The target is a DUF1844 domain-containing protein from Verrucomicrobiaceae, and the sequence used here may be a single domain of it. Its binding site is largely helical, with hydrophobic side chains set among polar and charged ones. The binder is an antibody Fv with a heavy chain (HC) and a light chain (LC). None of the binders described has been made or assayed, so all structures and effects on binding are computed predictions.

Target sequence: MMDNDPRFADFVILQAQNAGMFLGQVPNPVSGQPEIRIEAARSVLDSLEMLENKTTGNRTPEEDKLLQTALLNLRSLYSEVEARKPPGES

Starting binder: VH: QVQLVQSGAELKKPGASVKLSCKASGYTFTHYDLSWVKQATGQGLEWIGEIDPKDGDTYYNEKFKGRATLTADKSTSTAYMELRSLRSEDSAVYFCARLNEILLKAIWGTGTTVTVSS VL: DIQMTQSPSSLSASVGDRVTITCKASDHVGRLFAWYQQKPGQAPRLLISGINNLQTGVPSRFSGSGTGKDYTLTISSLQPEDFATYYCQQFYRYPRTFGGGTKVEIK

Folding the sequences together gives this model.
């Protein structure tokens, strides 16, 4: 009965792309330059963690892999960016 | 630098098995799936399967299920593909690849040529 | 399985031509889609992820567009180095599948 919901996948991808932008992986589409906004990236991570909790037991295998991979990759990237902060600016 | 270094060319007879290796470096091996892709000479790309190195969970193309086995060794950051009951149609270049599902660039290994001839 | 139908299978074009390659999925794929370029003797190279996300180092003459099932790769002004084979790929559903490829030849 459970099939992939394209809205789930699209939401996860959109959020991951936003977090990537906030972590300097793509240029900001308005300014054309990469801007690190680590608090915004944290907020996106919190939203995806909420989604994980609220959909426990209700994801297809593909949806689960997508979400778990996004969380793992974003957490790893977040930690790298956080560790590179210049002293005195955090 | 991120690299996927693949084992050397293989010459096999029909009915034999081959086990190919793919050593990852420059990134955390257990954080990303690795795919295996076949390309016969002059042909397109065919996905064989992928493995999650963290827990060994695998997904296979049904065409290869039962003949291909994907494994990973976390201690050496190396993925393996074994292909059994080889036939001439298995002659191809075999790539390992970390395919970009969301954020990261796809990284492809250099490929391993397998030749199956009588 | 989601079939990815790529067209044309080959084309010949002159330097400076606008080239358009299409890829149709047999079912929804959405943004879990990619375009690759492959030159003879080389591994594929990622050009575009999602529908239109141009990868770093890929010239701006490459662009992508699409819907949930229909995708287009455009080269606005073909250059000699664009002679290659191009593949689409979906990663929305297992098994992952590639299009059959489009060989671009220079006249």

Residues are numbered sequentially along each chain, not by an antibody scheme. Binder residues carry HC or LC, and unprefixed residues belong to the target. In the starting complex, HC I102 and HC L103 of CDR-H3 rest on a patch formed by I13, A16, L66, A70, N73 and L74. HC D33 and HC D52 form salt bridges with K65, and LC R93 pairs with D3. Each mutant is compared with the parent, the best design up to that point.

## Mutant 1: HC Y32D/D52T

Predicted binding affinity following HC Y32D/D52T turns out essentially unchanged. In CDR-H1, aspartate gives up most of the packing that HC Y32 makes against N73. In CDR-H2, threonine trades the salt bridge to K65 for a hydrogen bond. Meanwhile HC Y59 comes to lie against K65 and the LC R31 backbone bonds to D10, which may offset these losses. The parent is retained.

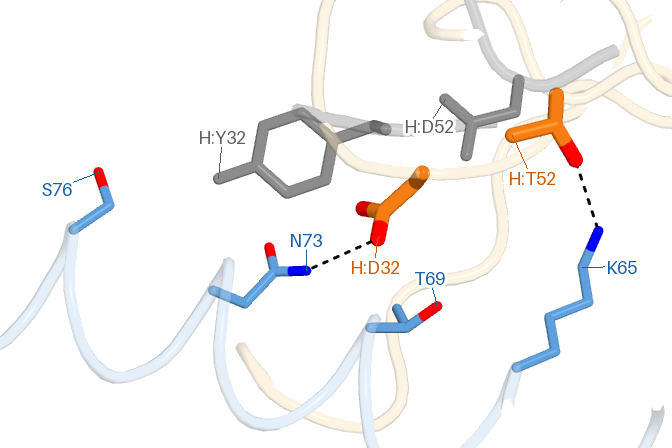
HC Y32D/D52T near K65 and N73, with old side chains in gray, new ones in orange and target residues in blue. Each close-up shows one of several predicted models, with close polar atoms joined by dashes; the description keeps to bonds found in a majority of the models.

## Mutant 2: LC H28I/L32Y/R93H

LC H28I/L32Y/R93H leaves the Fv a far weaker binder in the prediction, and it is discarded. In the parent, LC H28 lies against P6, LC L32 against I13 and L66, and LC R93 pairs with D3. The mutant cannot be placed reliably on the target, so its contacts are unknown. Tyrosine may crowd the leucine's niche, and the mostly neutral histidine is a poor substitute for arginine in a salt bridge, but no single replacement can be blamed.

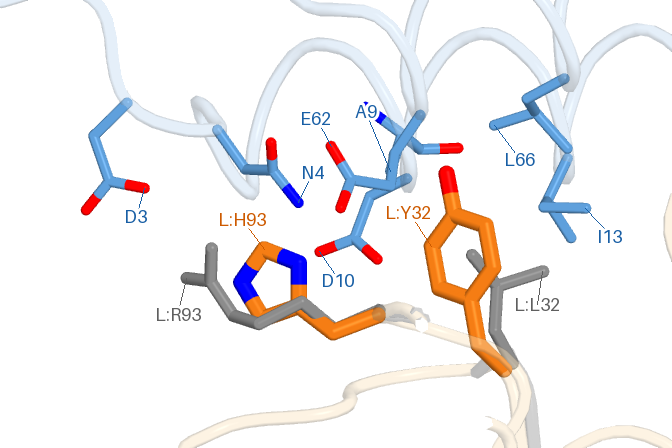
LC L32Y/R93H, superimposed on the parent's pose, near D3, I13 and L66.

## Mutant 3: HC L104R/LC Y92R

If HC L104R/LC Y92R were made, binding would probably be improved. HC L104 in CDR-H3 has no stable contact, whereas arginine lies along Q17 and hydrogen bonds to its backbone. In CDR-L3, LC R92 keeps the tyrosine's packing on P6 and A9 but leaves N4. Its positive charge plausibly suits this acidic stretch of the target. LC H28 gains a hydrogen bond to D10, while the salt bridge from LC R93 to D3 and some packing on I13 and L66 are lost. The replacements share the credit, and both enter the new parent.

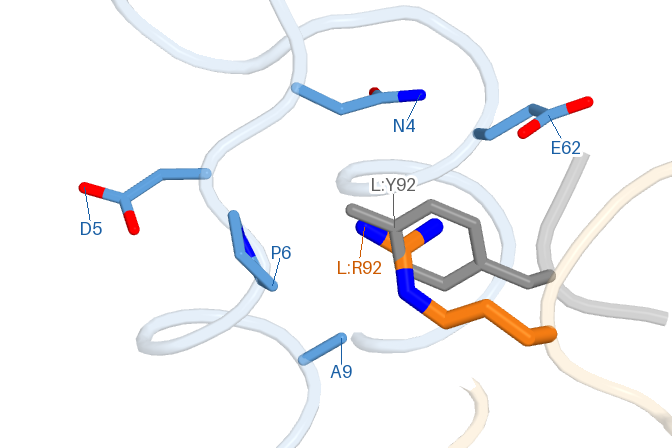
LC Y92R beside N4, P6 and A9.

## Mutant 4: HC E101H/R104L/LC T56Y

Engagement of the target by the HC E101H/R104L/LC T56Y variant is predicted to intensify. The most visible change is in CDR-L2, where LC T56 only grazes P27. Tyrosine extends across Q25, V26, P27 and P34 and hydrogen bonds to the backbone of G24 and V26. Such a proline-containing loop offers both nonpolar surface for a ring and exposed backbone for a hydroxyl.

HC H101 keeps the glutamate's backbone hydrogen bond to Q17. The restored HC L104 gives up the arginine's hydrogen bond but packs against Q17 and V26. HC L103 gains contact with L74 and L77, while CDR-L3 loses its hold on E62. All three replacements are carried forward, though their contributions cannot be separated here.

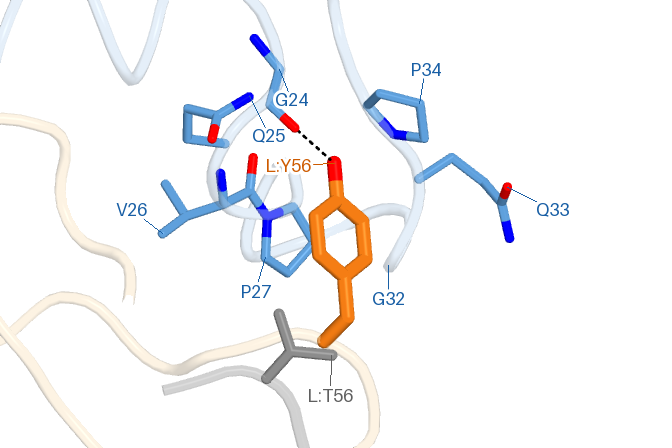
LC T56Y at the loop bearing G24, Q25, V26, P27 and P34.

## Mutant 5: LC G50Y/Q55L

Computed affinity following LC G50Y/Q55L is much lower, and the parent stands. In CDR-L2, tyrosine packs against I13 and Q17, where glycine only brushes Q17. Leucine loses the glutamine's faint contact with Q25, V26 and P27. CDR-H3 also suffers: HC H101 no longer bonds to Q17, and HC L103 leaves L77. A ring inserted where there was no side chain may displace this neighboring loop, at a cost exceeding the added packing.

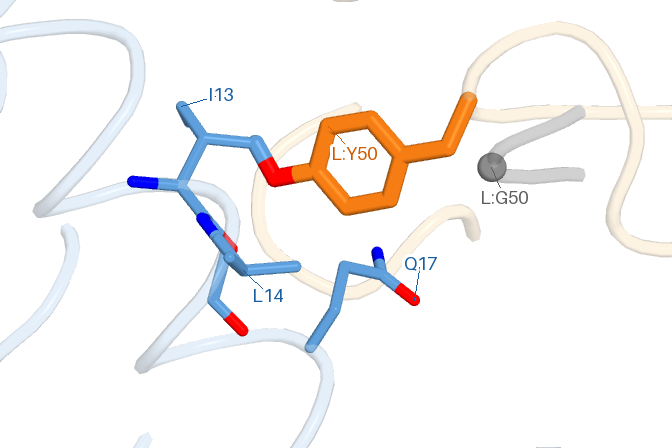
LC G50Y next to I13, L14 and Q17.

## Mutant 6: HC L103I/LC Y56T

HC L103I/LC Y56T is expected to leave the Fv about as good a binder as the parent, which is kept. Isoleucine retains the leucine's contacts with L74 and L77 but not with A16 and N73. Threonine forfeits the tyrosine's hydrogen bonds and nearly all its packing on the target loop. Elsewhere, LC R92 bonds to the P6 backbone and LC R93 pairs with E62. Either both replacements matter little, or their effects cancel.

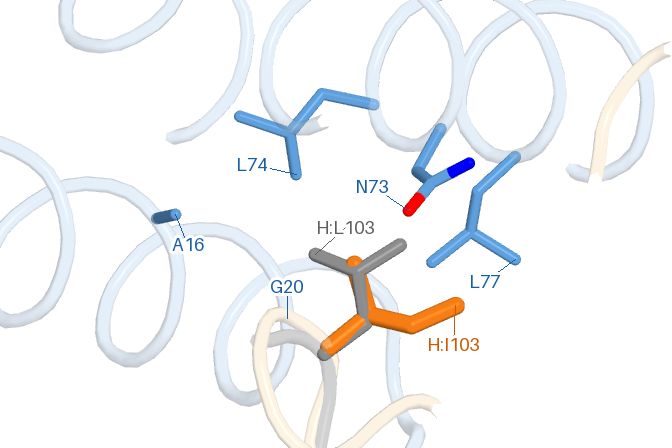
HC L103I near A16, N73, L74 and L77.

## Mutant 7: HC I102M/LC Q55L/Y56M

If HC I102M/LC Q55L/Y56M were made, binding would probably be little affected. HC M102 occupies the isoleucine's patch on I13, L66 and A70, exchanging T69 for A16. LC M56 still covers V26, P27 and P34, without the tyrosine's hydrogen bonds, and LC L55 remains peripheral. HC K105 releases Q25, while LC R31 gains contact with D10. Flexible, nonpolar methionine appears an adequate substitute at both sites, and the tolerance of LC Q55L here points to LC G50Y as the likelier problem in mutant 5. The parent is unchanged.

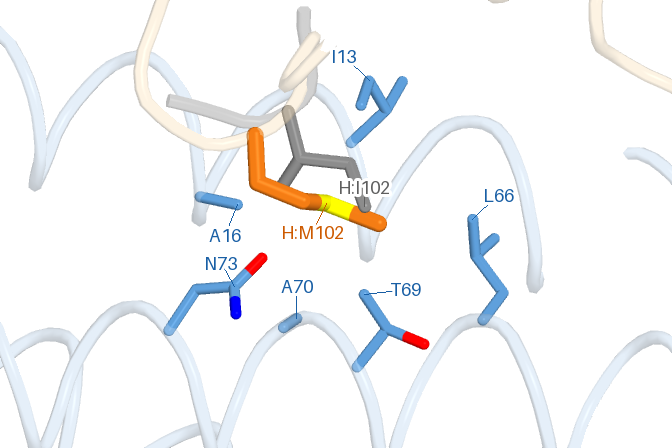
HC I102M among I13, A16, L66, T69 and A70.

## Mutant 8: HC L104F

In the model, engagement by the HC L104F variant wanes sharply, so leucine stays. Phenylalanine keeps the contacts with Q17 and V26 and adds G20 and M21. However, HC K105 loses its hydrogen bond to the Q25 backbone, HC I102 leaves T69, and HC H31 no longer packs on S76. Since leucine and arginine have both been accommodated here, the rigid, broad ring is the likely difficulty, perhaps pushing CDR-H3 out of position.

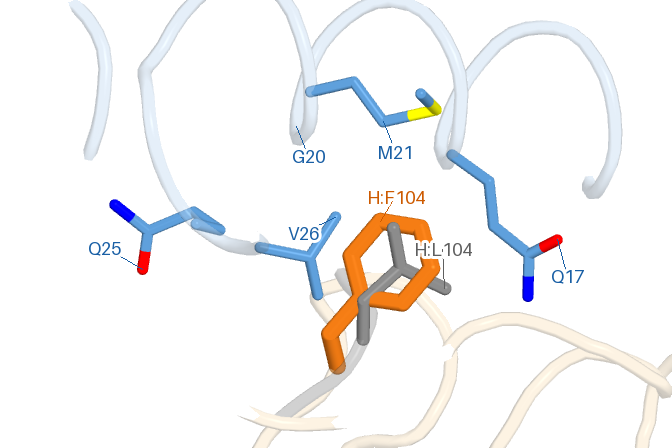
HC L104F beside Q17, G20, M21 and V26.

## Mutant 9: HC H31D/LC F33L/Y56T

Modelled affinity following HC H31D/LC F33L/Y56T comes out far lower, and none of these replacements is kept. In CDR-H1, aspartate preserves the histidine's hydrogen bonds to N73 and S76 and its packing on L72, losing only the packing on S76. LC T56 again has little hold on the target loop. Neither residue at LC 33 makes stable target contact, but shrinking it may alter the support for nearby loops. That would fit the loss of contacts from HC H101 to Q17, HC I102 to I13 and LC H28 to D10, though the cause is not isolated.

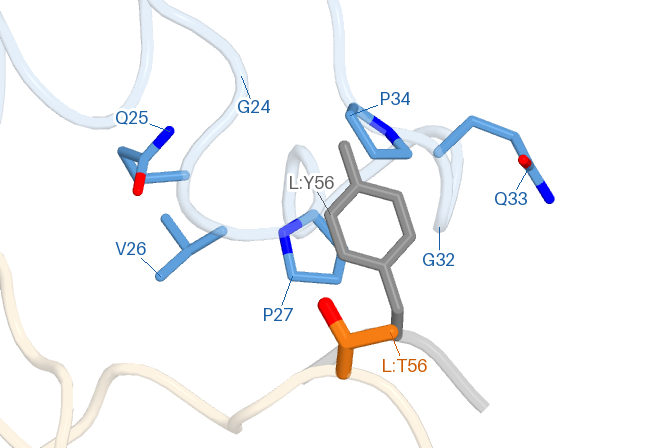
LC Y56T opposite Q25, V26, P27 and P34.

## Mutant 10: LC N53V

LC N53V is predicted to leave the Fv a weaker binder, and the parent is retained. Valine in CDR-L2 packs against V26, where asparagine lies only loosely near M21 and V26. Yet the salt bridge from HC D33 to K65 disappears, as do contacts from HC H101 to Q17 and HC I102 to I13. The local change looks favorable and does not explain these losses.

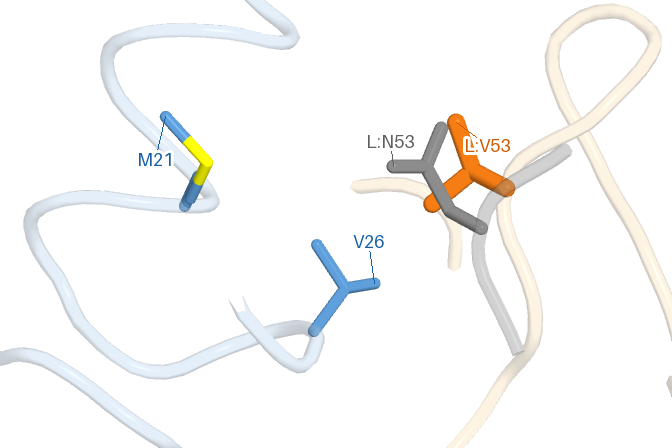
LC N53V near M21 and V26.

## Mutant 11: HC L103I

If HC L103I were made alone, binding would probably be improved, and this mutant becomes the parent. Isoleucine packs on N73, L74 and L77 and gives up A16. The adjacent HC I102 leaves I13 but gains a backbone-to-backbone hydrogen bond with Q17, and LC R92 bonds to the P6 backbone. Beta branching may favor a CDR-H3 conformation that fits the target better while preserving hydrophobic contact. In hindsight, this benefit may have been cancelled by LC Y56T in mutant 6.

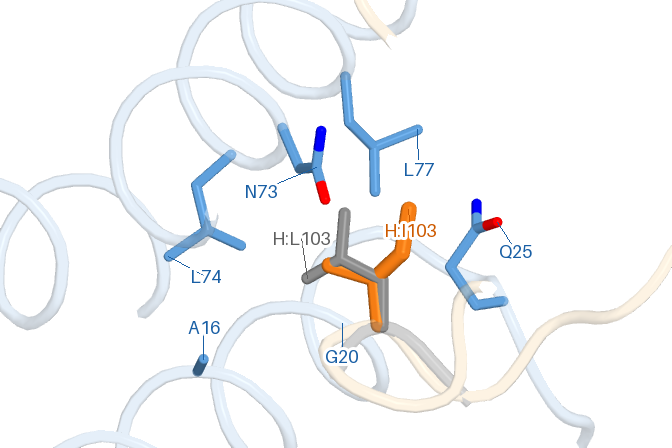
HC L103I against N73, L74 and L77.

## Mutant 12: HC Y32E

Predicted engagement by the HC Y32E variant falls steeply, and tyrosine is retained. Glutamate makes no stable contact in place of the ring's packing on N73. The neighboring HC H31 loses S76, and HC I102 loses its backbone bond to Q17 while regaining I13. Aspartate was tolerated in mutant 1, with another replacement and an earlier parent, so charge alone is an incomplete explanation. The longer glutamate may approach E80 unfavorably, or this parent may depend more on the ring.

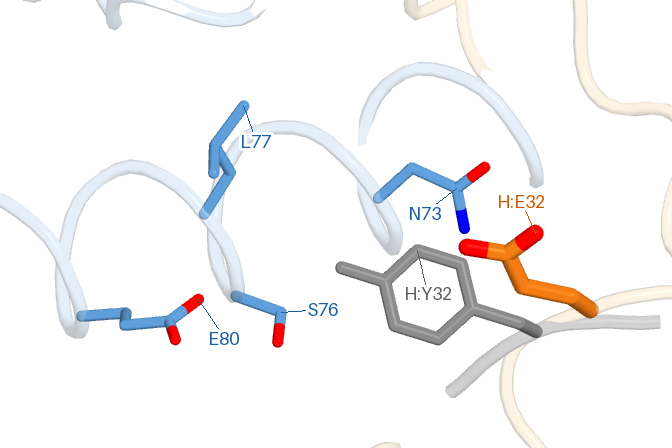
HC Y32E near N73, S76, L77 and E80.

## Mutant 13: HC N100D/LC R31Y

Affinity following HC N100D/LC R31Y is computed to be much lower, so the parent stands. In CDR-H3, aspartate loses the hydrogen bond that HC N100 makes with N73, perhaps because it cannot act as a donor. In CDR-L1, tyrosine keeps the arginine's packing on L14 and backbone bond to Q17, and adds contact with D10, but lacks its side-chain bond to Q17. The backbone bonds from HC I102 to Q17 and from HC K105 to Q25 also disappear. Either replacement could be responsible.

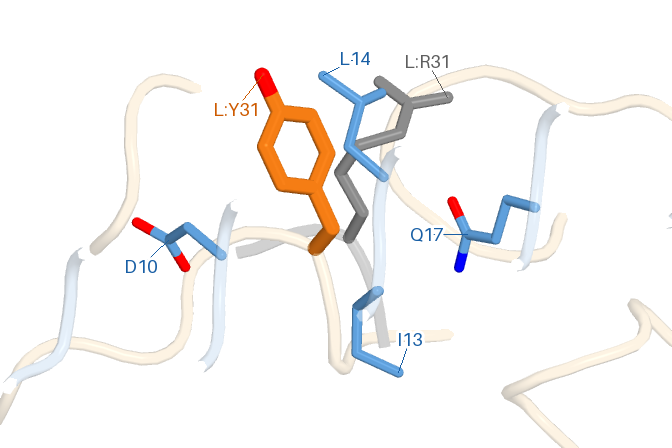
LC R31Y beside D10, L14 and Q17.

## Mutant 14: LC R31F/N53T

LC R31F/N53T leaves the Fv a far weaker predicted binder and is not carried forward. Threonine packs on V26 as asparagine does in this parent. Phenylalanine retains L14 and the backbone bond to Q17, but its side chain cannot hydrogen bond. HC I102 again loses its bond to Q17 and shifts from L66 toward L74. The pattern shared with mutant 13 suggests that LC R31 helps organize the contacts around Q17, although it is never replaced alone.

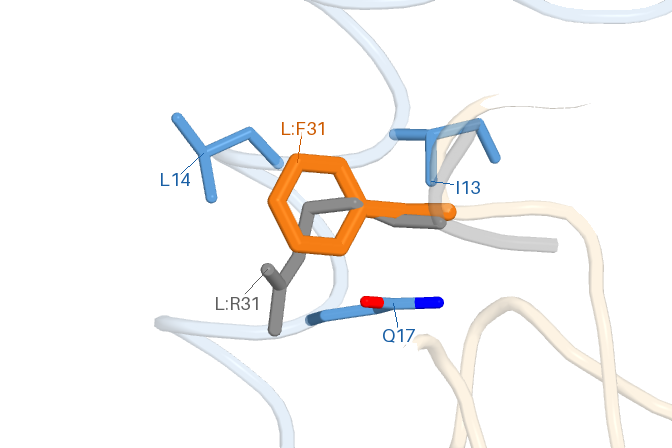
LC R31F near I13, L14 and Q17.

## Mutant 15: LC L32A/Y56T

If LC L32A/Y56T were made, binding would probably stay about the same, and the parent is kept. Alanine barely reaches I13, on which leucine packs, and threonine abandons most of the target loop. HC H101 also loses its bond to Q17. New contacts from HC Y32 to S76, HC L104 to M21 and LC R92 to P6 may compensate. Despite its extensive contacts, LC Y56 therefore appears dispensable in this combination.

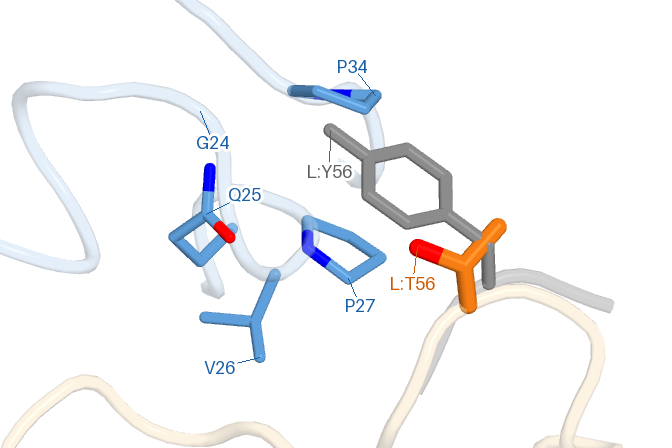
LC Y56T facing G24, Q25, V26, P27 and P34.

## What the target asks of a binder

The best design is mutant 11, which differs from the start by HC E101H/L103I and LC T56Y/Y92R. It is predicted to bind far better than the starting Fv, with a confidently modelled interface.

Final binder: VH: QVQLVQSGAELKKPGASVKLSCKASGYTFTHYDLSWVKQATGQGLEWIGEIDPKDGDTYYNEKFKGRATLTADKSTSTAYMELRSLRSEDSAVYFCARLNHIILKAIWGTGTTVTVSS VL: DIQMTQSPSSLSASVGDRVTITCKASDHVGRLFAWYQQKPGQAPRLLISGINNLQYGVPSRFSGSGTGKDYTLTISSLQPEDFATYYCQQFRRYPRTFGGGTKVEIK

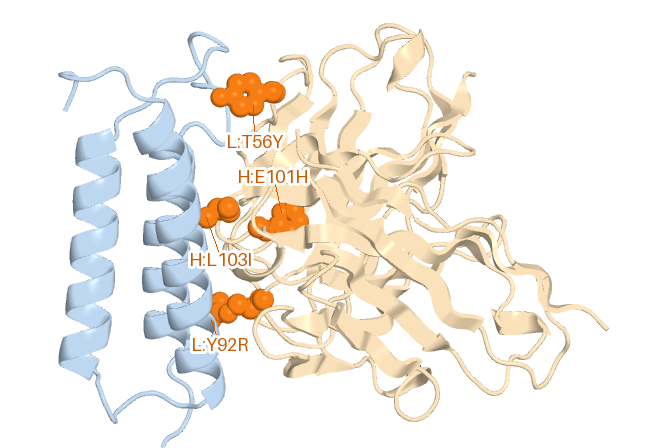
The final complex, with the target in pale blue, the binder in pale orange and side chains that differ from the start as orange spheres.

The predictions favor a hydrophobic, non-aromatic CDR-H3 tip: isoleucine, or possibly methionine, at HC 102 against L66 and A70, isoleucine at HC 103 against L74 and L77, and leucine at HC 104 between Q17 and V26. Around it they favor hydrogen bonds to Q17, from the backbones of HC H101 and HC I102 and from LC R31. HC H31, HC Y32 and HC N100 hold the region around N73 and S76.

At the edges, the favored design matches charges, with HC D33 and HC D52 at K65, LC R92 at D10 and LC R93 at E62. Tyrosine at LC 56 suits the loop from G24 to P34, though smaller residues are tolerated in some combinations.

The predictions disfavor phenylalanine at HC 104, glutamate at HC 32 and valine at LC 53. Less certainly, since these come only in combination, they also disfavor aromatic rings at LC 31, LC 32 and LC 50 and aspartate at HC 31 and HC 100. Added local packing tends not to pay when it disturbs the hold of CDR-H3 on Q17 and Q25.